Side-chain edits in a nanobody against a Bacillus cereus group minor capsid protein

The starting design is a 122-residue nanobody that sits against the strands and loops of a minor capsid protein from the Bacillus cereus group, possibly one domain of it. All structures and binding effects described here are computed, not measured. Numbering runs sequentially along each chain rather than by an antibody scheme.

Target sequence: MQITVITQDTVINRIKEILIEGLLAGIEPAHLVETVQGAAESALGVAHATTIVRTEMSKMYNTGRLVRYTSPENKGFVVALQYDAIIDTRTTHICEHLDGRIIAIDRMDLIMEYSPPNHFQCRSVWLPVTKFETWEDDWSTSVEPQQGFANSTPDIEELRGLAGS

Starting nanobody: QVQLQESGGGLVQPGGSLTLSCAASGYIDGILSMGWFRQAPGKENEGVAAIRLKYGKTTYADSVKGRFTISRDNAKDTVYLRMNSLKPEDTAIYYCASVNLDYRTGPVTVYWGQGTQVTVSS

The binder's CDR2 loop supplies most of the polar contacts, reaching target residues Gln82, Asp84, Asp99, Glu133 and Thr134. Hydrophobic residues from CDR1, CDR3 and the framework rest on the target's Phe77, Leu127, Pro128 and Phe132. Each trial edits the incumbent, the best design so far, and is compared with it. All edited positions belong to the binder.

Trial 1 puts alanine in place of Ser33 in CDR1, and glutamate in place of Val99 and isoleucine in place of Val108 in CDR3. The result is a predicted loss, with no reliable pose. Ser33 and Val99 both meet the target's Glu133, so removing a hydrogen-bonding hydroxyl and adding a like charge could each contribute.

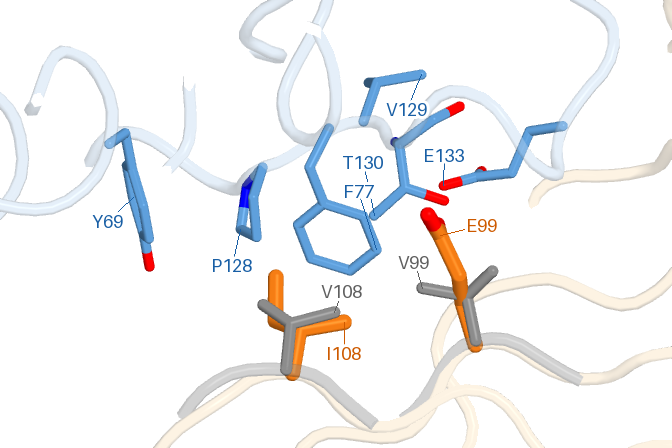
Ile108 and Glu99, overlaid on the incumbent's pose near target Phe77, Pro128 and Glu133, with old side chains gray, new ones orange and target residues blue. In every panel, a dashed line is a polar contact in that particular model; the description keeps to bonds found in a majority of the models.

Trial 2 introduces histidine in place of Arg52 and isoleucine in place of Lys57 in CDR2, with glutamine in place of Leu101 in CDR3. The calculation strongly disfavors the set and cannot place it confidently. Arg52 and Lys57 form salt bridges with the target's Glu133 and Asp138, respectively, which neither replacement is likely to maintain.

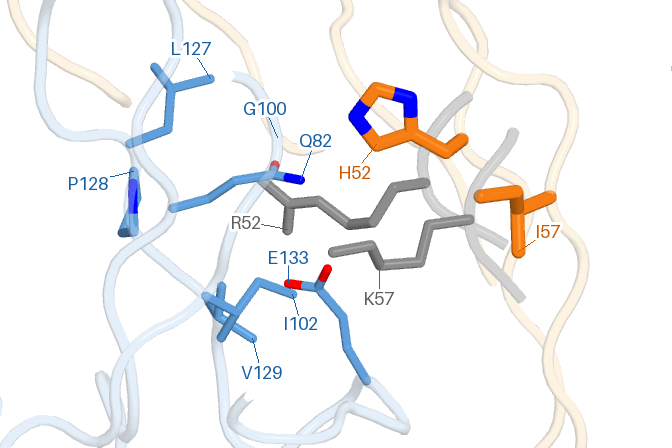
His52 and Ile57 with target Gln82, Gly100, Pro128 and Glu133.

Trial 3 combines asparagine in place of Ser33, arginine in place of Tyr55 in CDR2, and methionine in place of Gly106 in CDR3. A large loss is predicted, and the pose is uncertain. Tyr55 lies against the target's Gln82, Asp99 and Gly100 and hydrogen-bonds to its Asp84 and Asp99. Arginine suits those acids in charge but lacks the aromatic ring, though the other edits may matter as much.

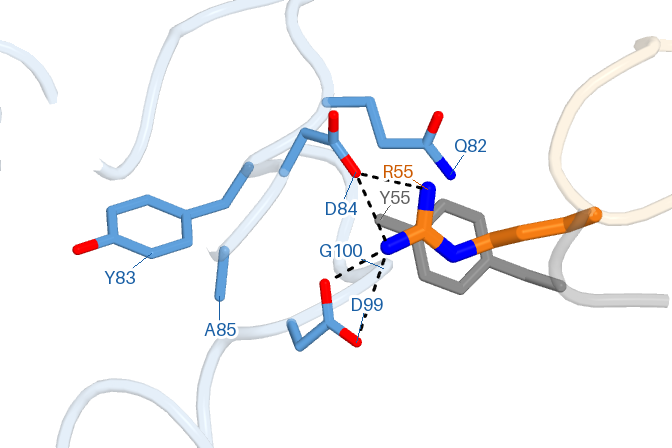
Arg55 with target Gln82, Asp84, Asp99 and Gly100.

Trial 4 has valine in place of Tyr55, arginine in place of Lys57 and, in CDR3, isoleucine in place of Thr105. This is a poorer predicted binder, without a dependable pose. Valine offers neither tyrosine's broad face nor its hydroxyl, a plausible but unisolated cause.

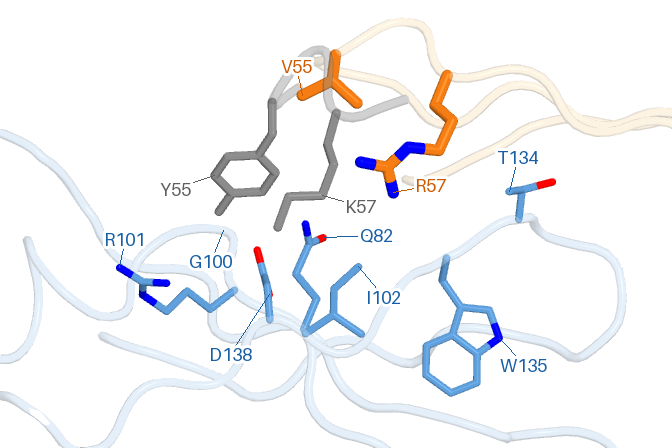
Val55 and Arg57 with target Gln82, Gly100, Thr134 and Asp138.

Trial 5 tests phenylalanine in place of Lys54 in CDR2. The edit is predicted to impair binding and leaves the pose unresolved. Lys54 forms a salt bridge with the target's Asp84, so this single change suggests that the site prefers a positive charge to a hydrophobic ring.

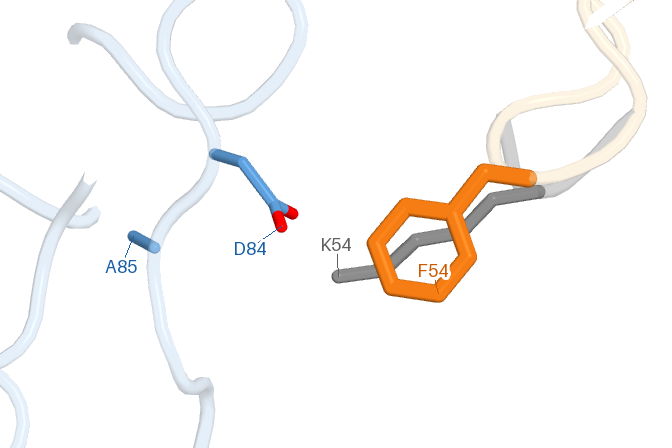
Phe54, overlaid on the incumbent's pose, beside target Asp84 and Ala85.

Trial 6 uses glutamine in place of Ser33, phenylalanine in place of Leu101 and proline in place of Val108. The calculation disfavors them and yields no trustworthy placement. Val108 nestles against the target's Phe77 and Pro128, and proline might distort that part of CDR3, while glutamine may be too long to reproduce serine's hydrogen bond.

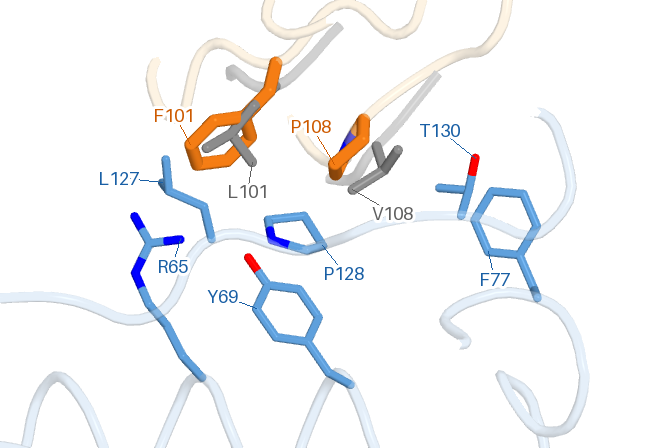
Pro108 and Phe101, overlaid on the incumbent's pose, with target Tyr69, Phe77 and Pro128.

Trial 7 puts lysine in place of Arg52. The predicted loss is large, and no convincing pose emerges. Besides pairing with the target's Glu133, Arg52 hydrogen-bonds to its Gln82 and Pro128 backbone. Lysine keeps the charge, so the reach and multiple donors of the guanidinium group are probably what matter.

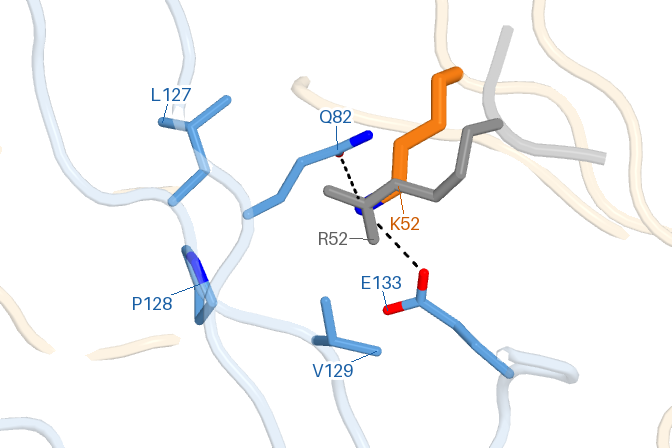
Lys52 with target Gln82, Pro128 and Glu133.

Trial 8 brings together arginine in place of Tyr55, tryptophan in place of Leu101 and, in CDR3, methionine in place of Val110. Predicted binding weakens, and the placement is unreliable. The ring at 55 is again removed, and a longer, flexible chain replaces the valine that rests on the target's Phe77 and Phe132; the effects cannot be separated.

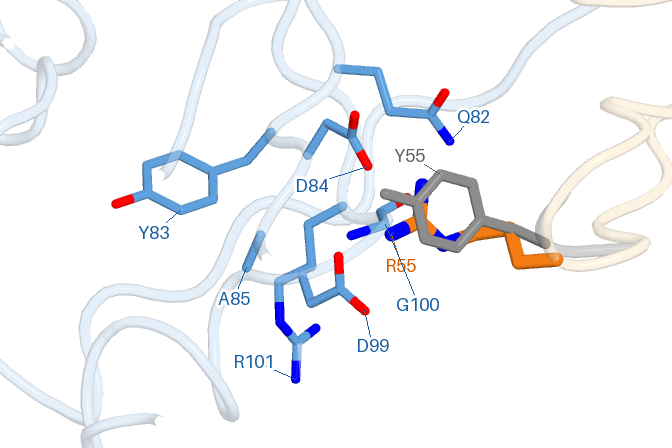
Arg55, overlaid on the incumbent's pose, near target Gln82, Asp84 and Asp99.

Trial 9 edits CDR3 with isoleucine in place of Val99, serine in place of Asn100 and leucine in place of Val110. Predicted binding is essentially unchanged. Ile99 adds packing on the target's Thr130, whereas Leu110 loses the target's Phe77 and only grazes its Phe132, so the two may offset each other. Neither residue at binder position 100 makes a lasting contact.

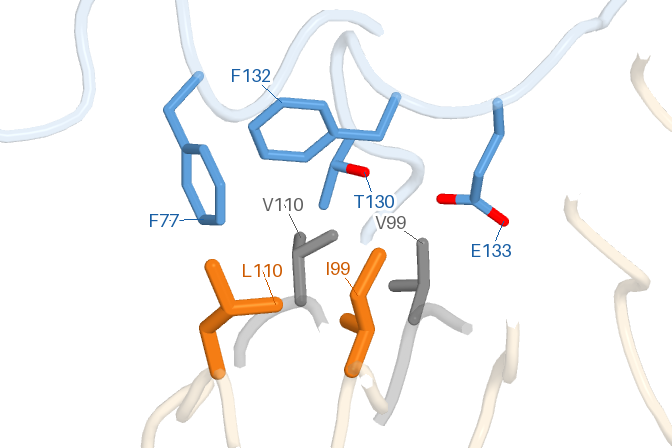
Ile99 and Leu110 with target Phe77, Thr130, Phe132 and Glu133.

Trial 10 tests tryptophan in place of Tyr55. It gives a large predicted gain and becomes the incumbent. The indole gives up the hydrogen bond to the target's Asp84, keeps the one to its Asp99, and extends the packing to its Asp84 and Leu127. Binder Lys57 also gains contact with the target's Ile102. Broader surface coverage probably outweighs the lost bond in this setting.

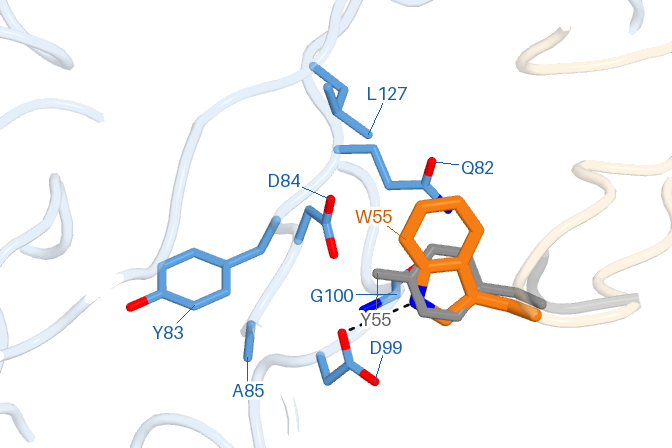
Trp55 with target Gln82, Asp84, Asp99, Gly100 and Leu127.

Trial 11 isolates isoleucine in place of Val99. The calculation finds little difference, and the edit is not kept. The side chain now rests on the target's Phe132 rather than its Glu133, while binder Lys54 gains a hydrogen bond to the backbone of target Ala85. The extra carbon seems to be accommodated without clear benefit.

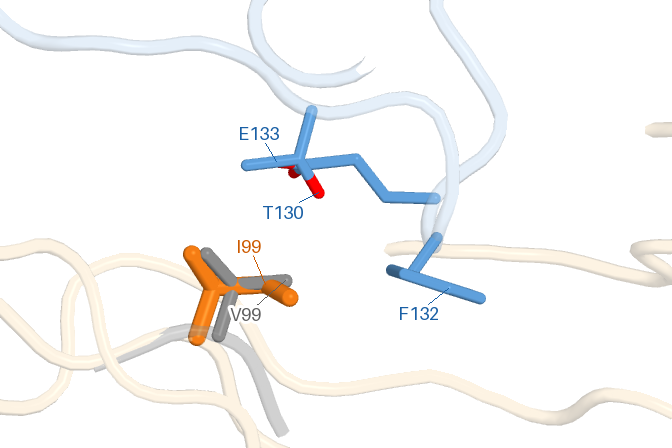
Ile99 with target Thr130, Phe132 and Glu133.

Trial 12 puts arginine in place of Thr59 in CDR2, and a predicted loss follows. Arginine forms salt bridges with the target's Glu136 and Asp138 but forfeits threonine's hydrogen bonds to target Thr134 and the backbone of Trp135. The binder also loses Ala50's backbone bond to that Thr134 and Lys65's salt bridge to that Glu136. Close hydrogen bonding appears more valuable here than new charge pairs.

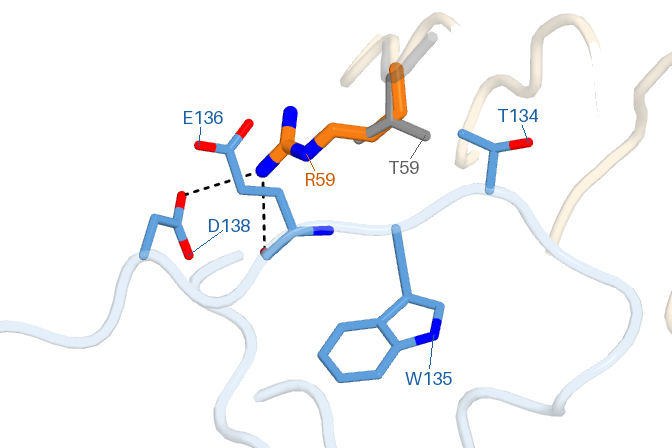
Arg59 with target Thr134, Trp135, Glu136 and Asp138.

Trial 13 has aspartate in place of Trp55, with tyrosine in place of Arg104 and tryptophan in place of Val108 in CDR3. The variant is a much poorer predicted binder whose pose is in doubt. Aspartate would bring negative charge toward the target's Asp84 and Asp99, and tryptophan could crowd the space beside its Phe77 and Pro128.

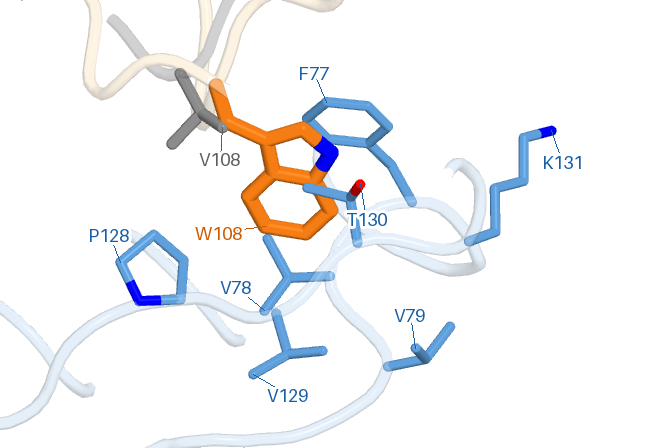
Trp108, overlaid on the incumbent's pose, near target Phe77, Pro128 and Thr130.

Trial 14 combines methionine in place of Leu32 in CDR1, histidine in place of Arg52 and leucine in place of Val99. These are predicted to impair binding severely, with no secure placement. Leu32's fit against the target's Pro128 may suffer, but the lysine result makes removal of Arg52 the likeliest cause.

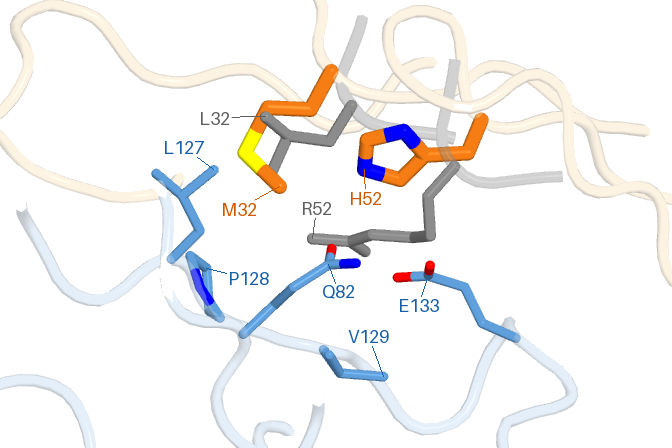
His52 and Met32 with target Gln82, Leu127, Pro128 and Glu133.

Trial 15 introduces tyrosine in place of Ala50 in CDR2, isoleucine in place of Thr59 and tyrosine in place of Leu101. Together they are strongly disfavored by the calculation. Tyr101 gains a hydrogen bond to the target's Arg65 and packing on its Tyr69, but positions 50 and 59 lose every hydrogen bond to target Thr134 and Trp135. Ile59 still packs there, suggesting that packing alone does not satisfy this loop.

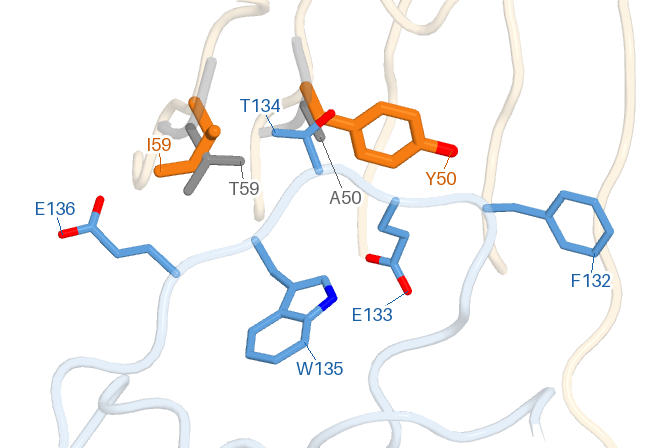
Ile59 and Tyr50 with target Glu133, Thr134, Trp135 and Glu136.

Trial 16 tests alanine in place of Arg104. Predicted binding stays about level, and the incumbent stands. The arginine only brushes the target's Tyr61 and Arg65, and alanine makes no persistent contact, consistent with a peripheral position.

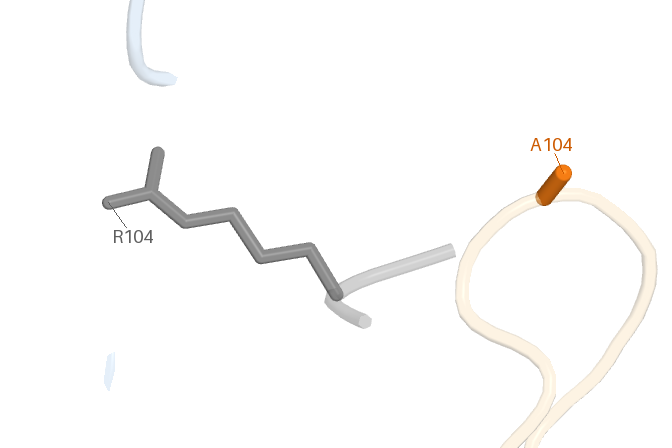
Ala104, with the incumbent overlaid on the new pose and no target residue near enough to draw.

Trial 17 puts tyrosine in place of Trp55, isoleucine in place of Val99 and, in CDR3, glutamate in place of Pro107. The combination is predicted to improve binding and becomes the incumbent. Tyr55 regains its hydrogen bond to the target's Asp84 but no longer covers its Leu127, and Ile99 packs on target Thr130 and Glu133. Pro107 had no steady contact, whereas Glu107 lightly touches the target's Arg68. Charge complementarity may help, especially since tyrosine earlier trailed tryptophan and Ile99 alone was neutral. Glu107 is never tested alone, however, and these modest contacts do not fully explain the gain.

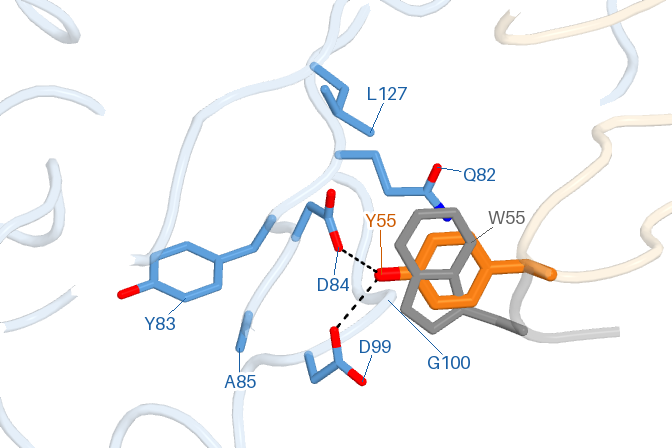
Tyr55, replacing tryptophan, with target Gln82, Asp84, Asp99 and Leu127.

This design is the best overall, a far better predicted binder than the start, with a confidently modelled interface. Because position 55 has reverted, it differs from the start only by Ile99 and Glu107.

Final nanobody: QVQLQESGGGLVQPGGSLTLSCAASGYIDGILSMGWFRQAPGKENEGVAAIRLKYGKTTYADSVKGRFTISRDNAKDTVYLRMNSLKPEDTAIYYCASINLDYRTGEVTVYWGQGTQVTVSS

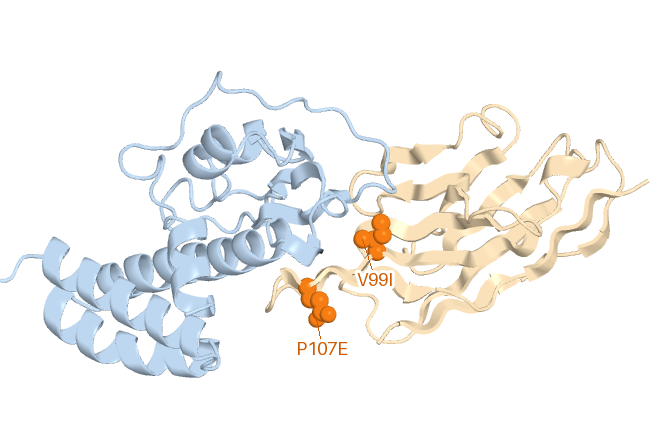
The final complex, with the target pale blue, the binder pale orange and side chains that differ from the start as orange spheres.

Against this target, the predictions favor a polar CDR2 anchor with arginine at 52 linking target Gln82, Pro128 and Glu133, lysine at 54 facing target Asp84, and threonine at 59 hydrogen-bonding to target Thr134. Position 55 is best served by an aromatic residue that can donate a hydrogen bond, either tryptophan or tyrosine depending on the other edits. Binder Leu32, Phe37, Leu101, Val108 and Val110 cover the hydrophobic surface around target Phe77, Pro128 and Phe132, and Ser33 bonds to target Glu133, although none is tested singly. Valine or isoleucine suits binder position 99, glutamate at 107 is favored as part of a combination, and Arg104 appears dispensable. The predictions argue against replacing Arg52 even with lysine, exchanging Lys54 for a hydrophobic ring, or trading Thr59's hydrogen bonds for salt bridges. More tentatively, they disfavor nonaromatic residues at 55, bulk at 50 or 108, and acidic side chains facing the target's Asp84, Asp99 or Glu133.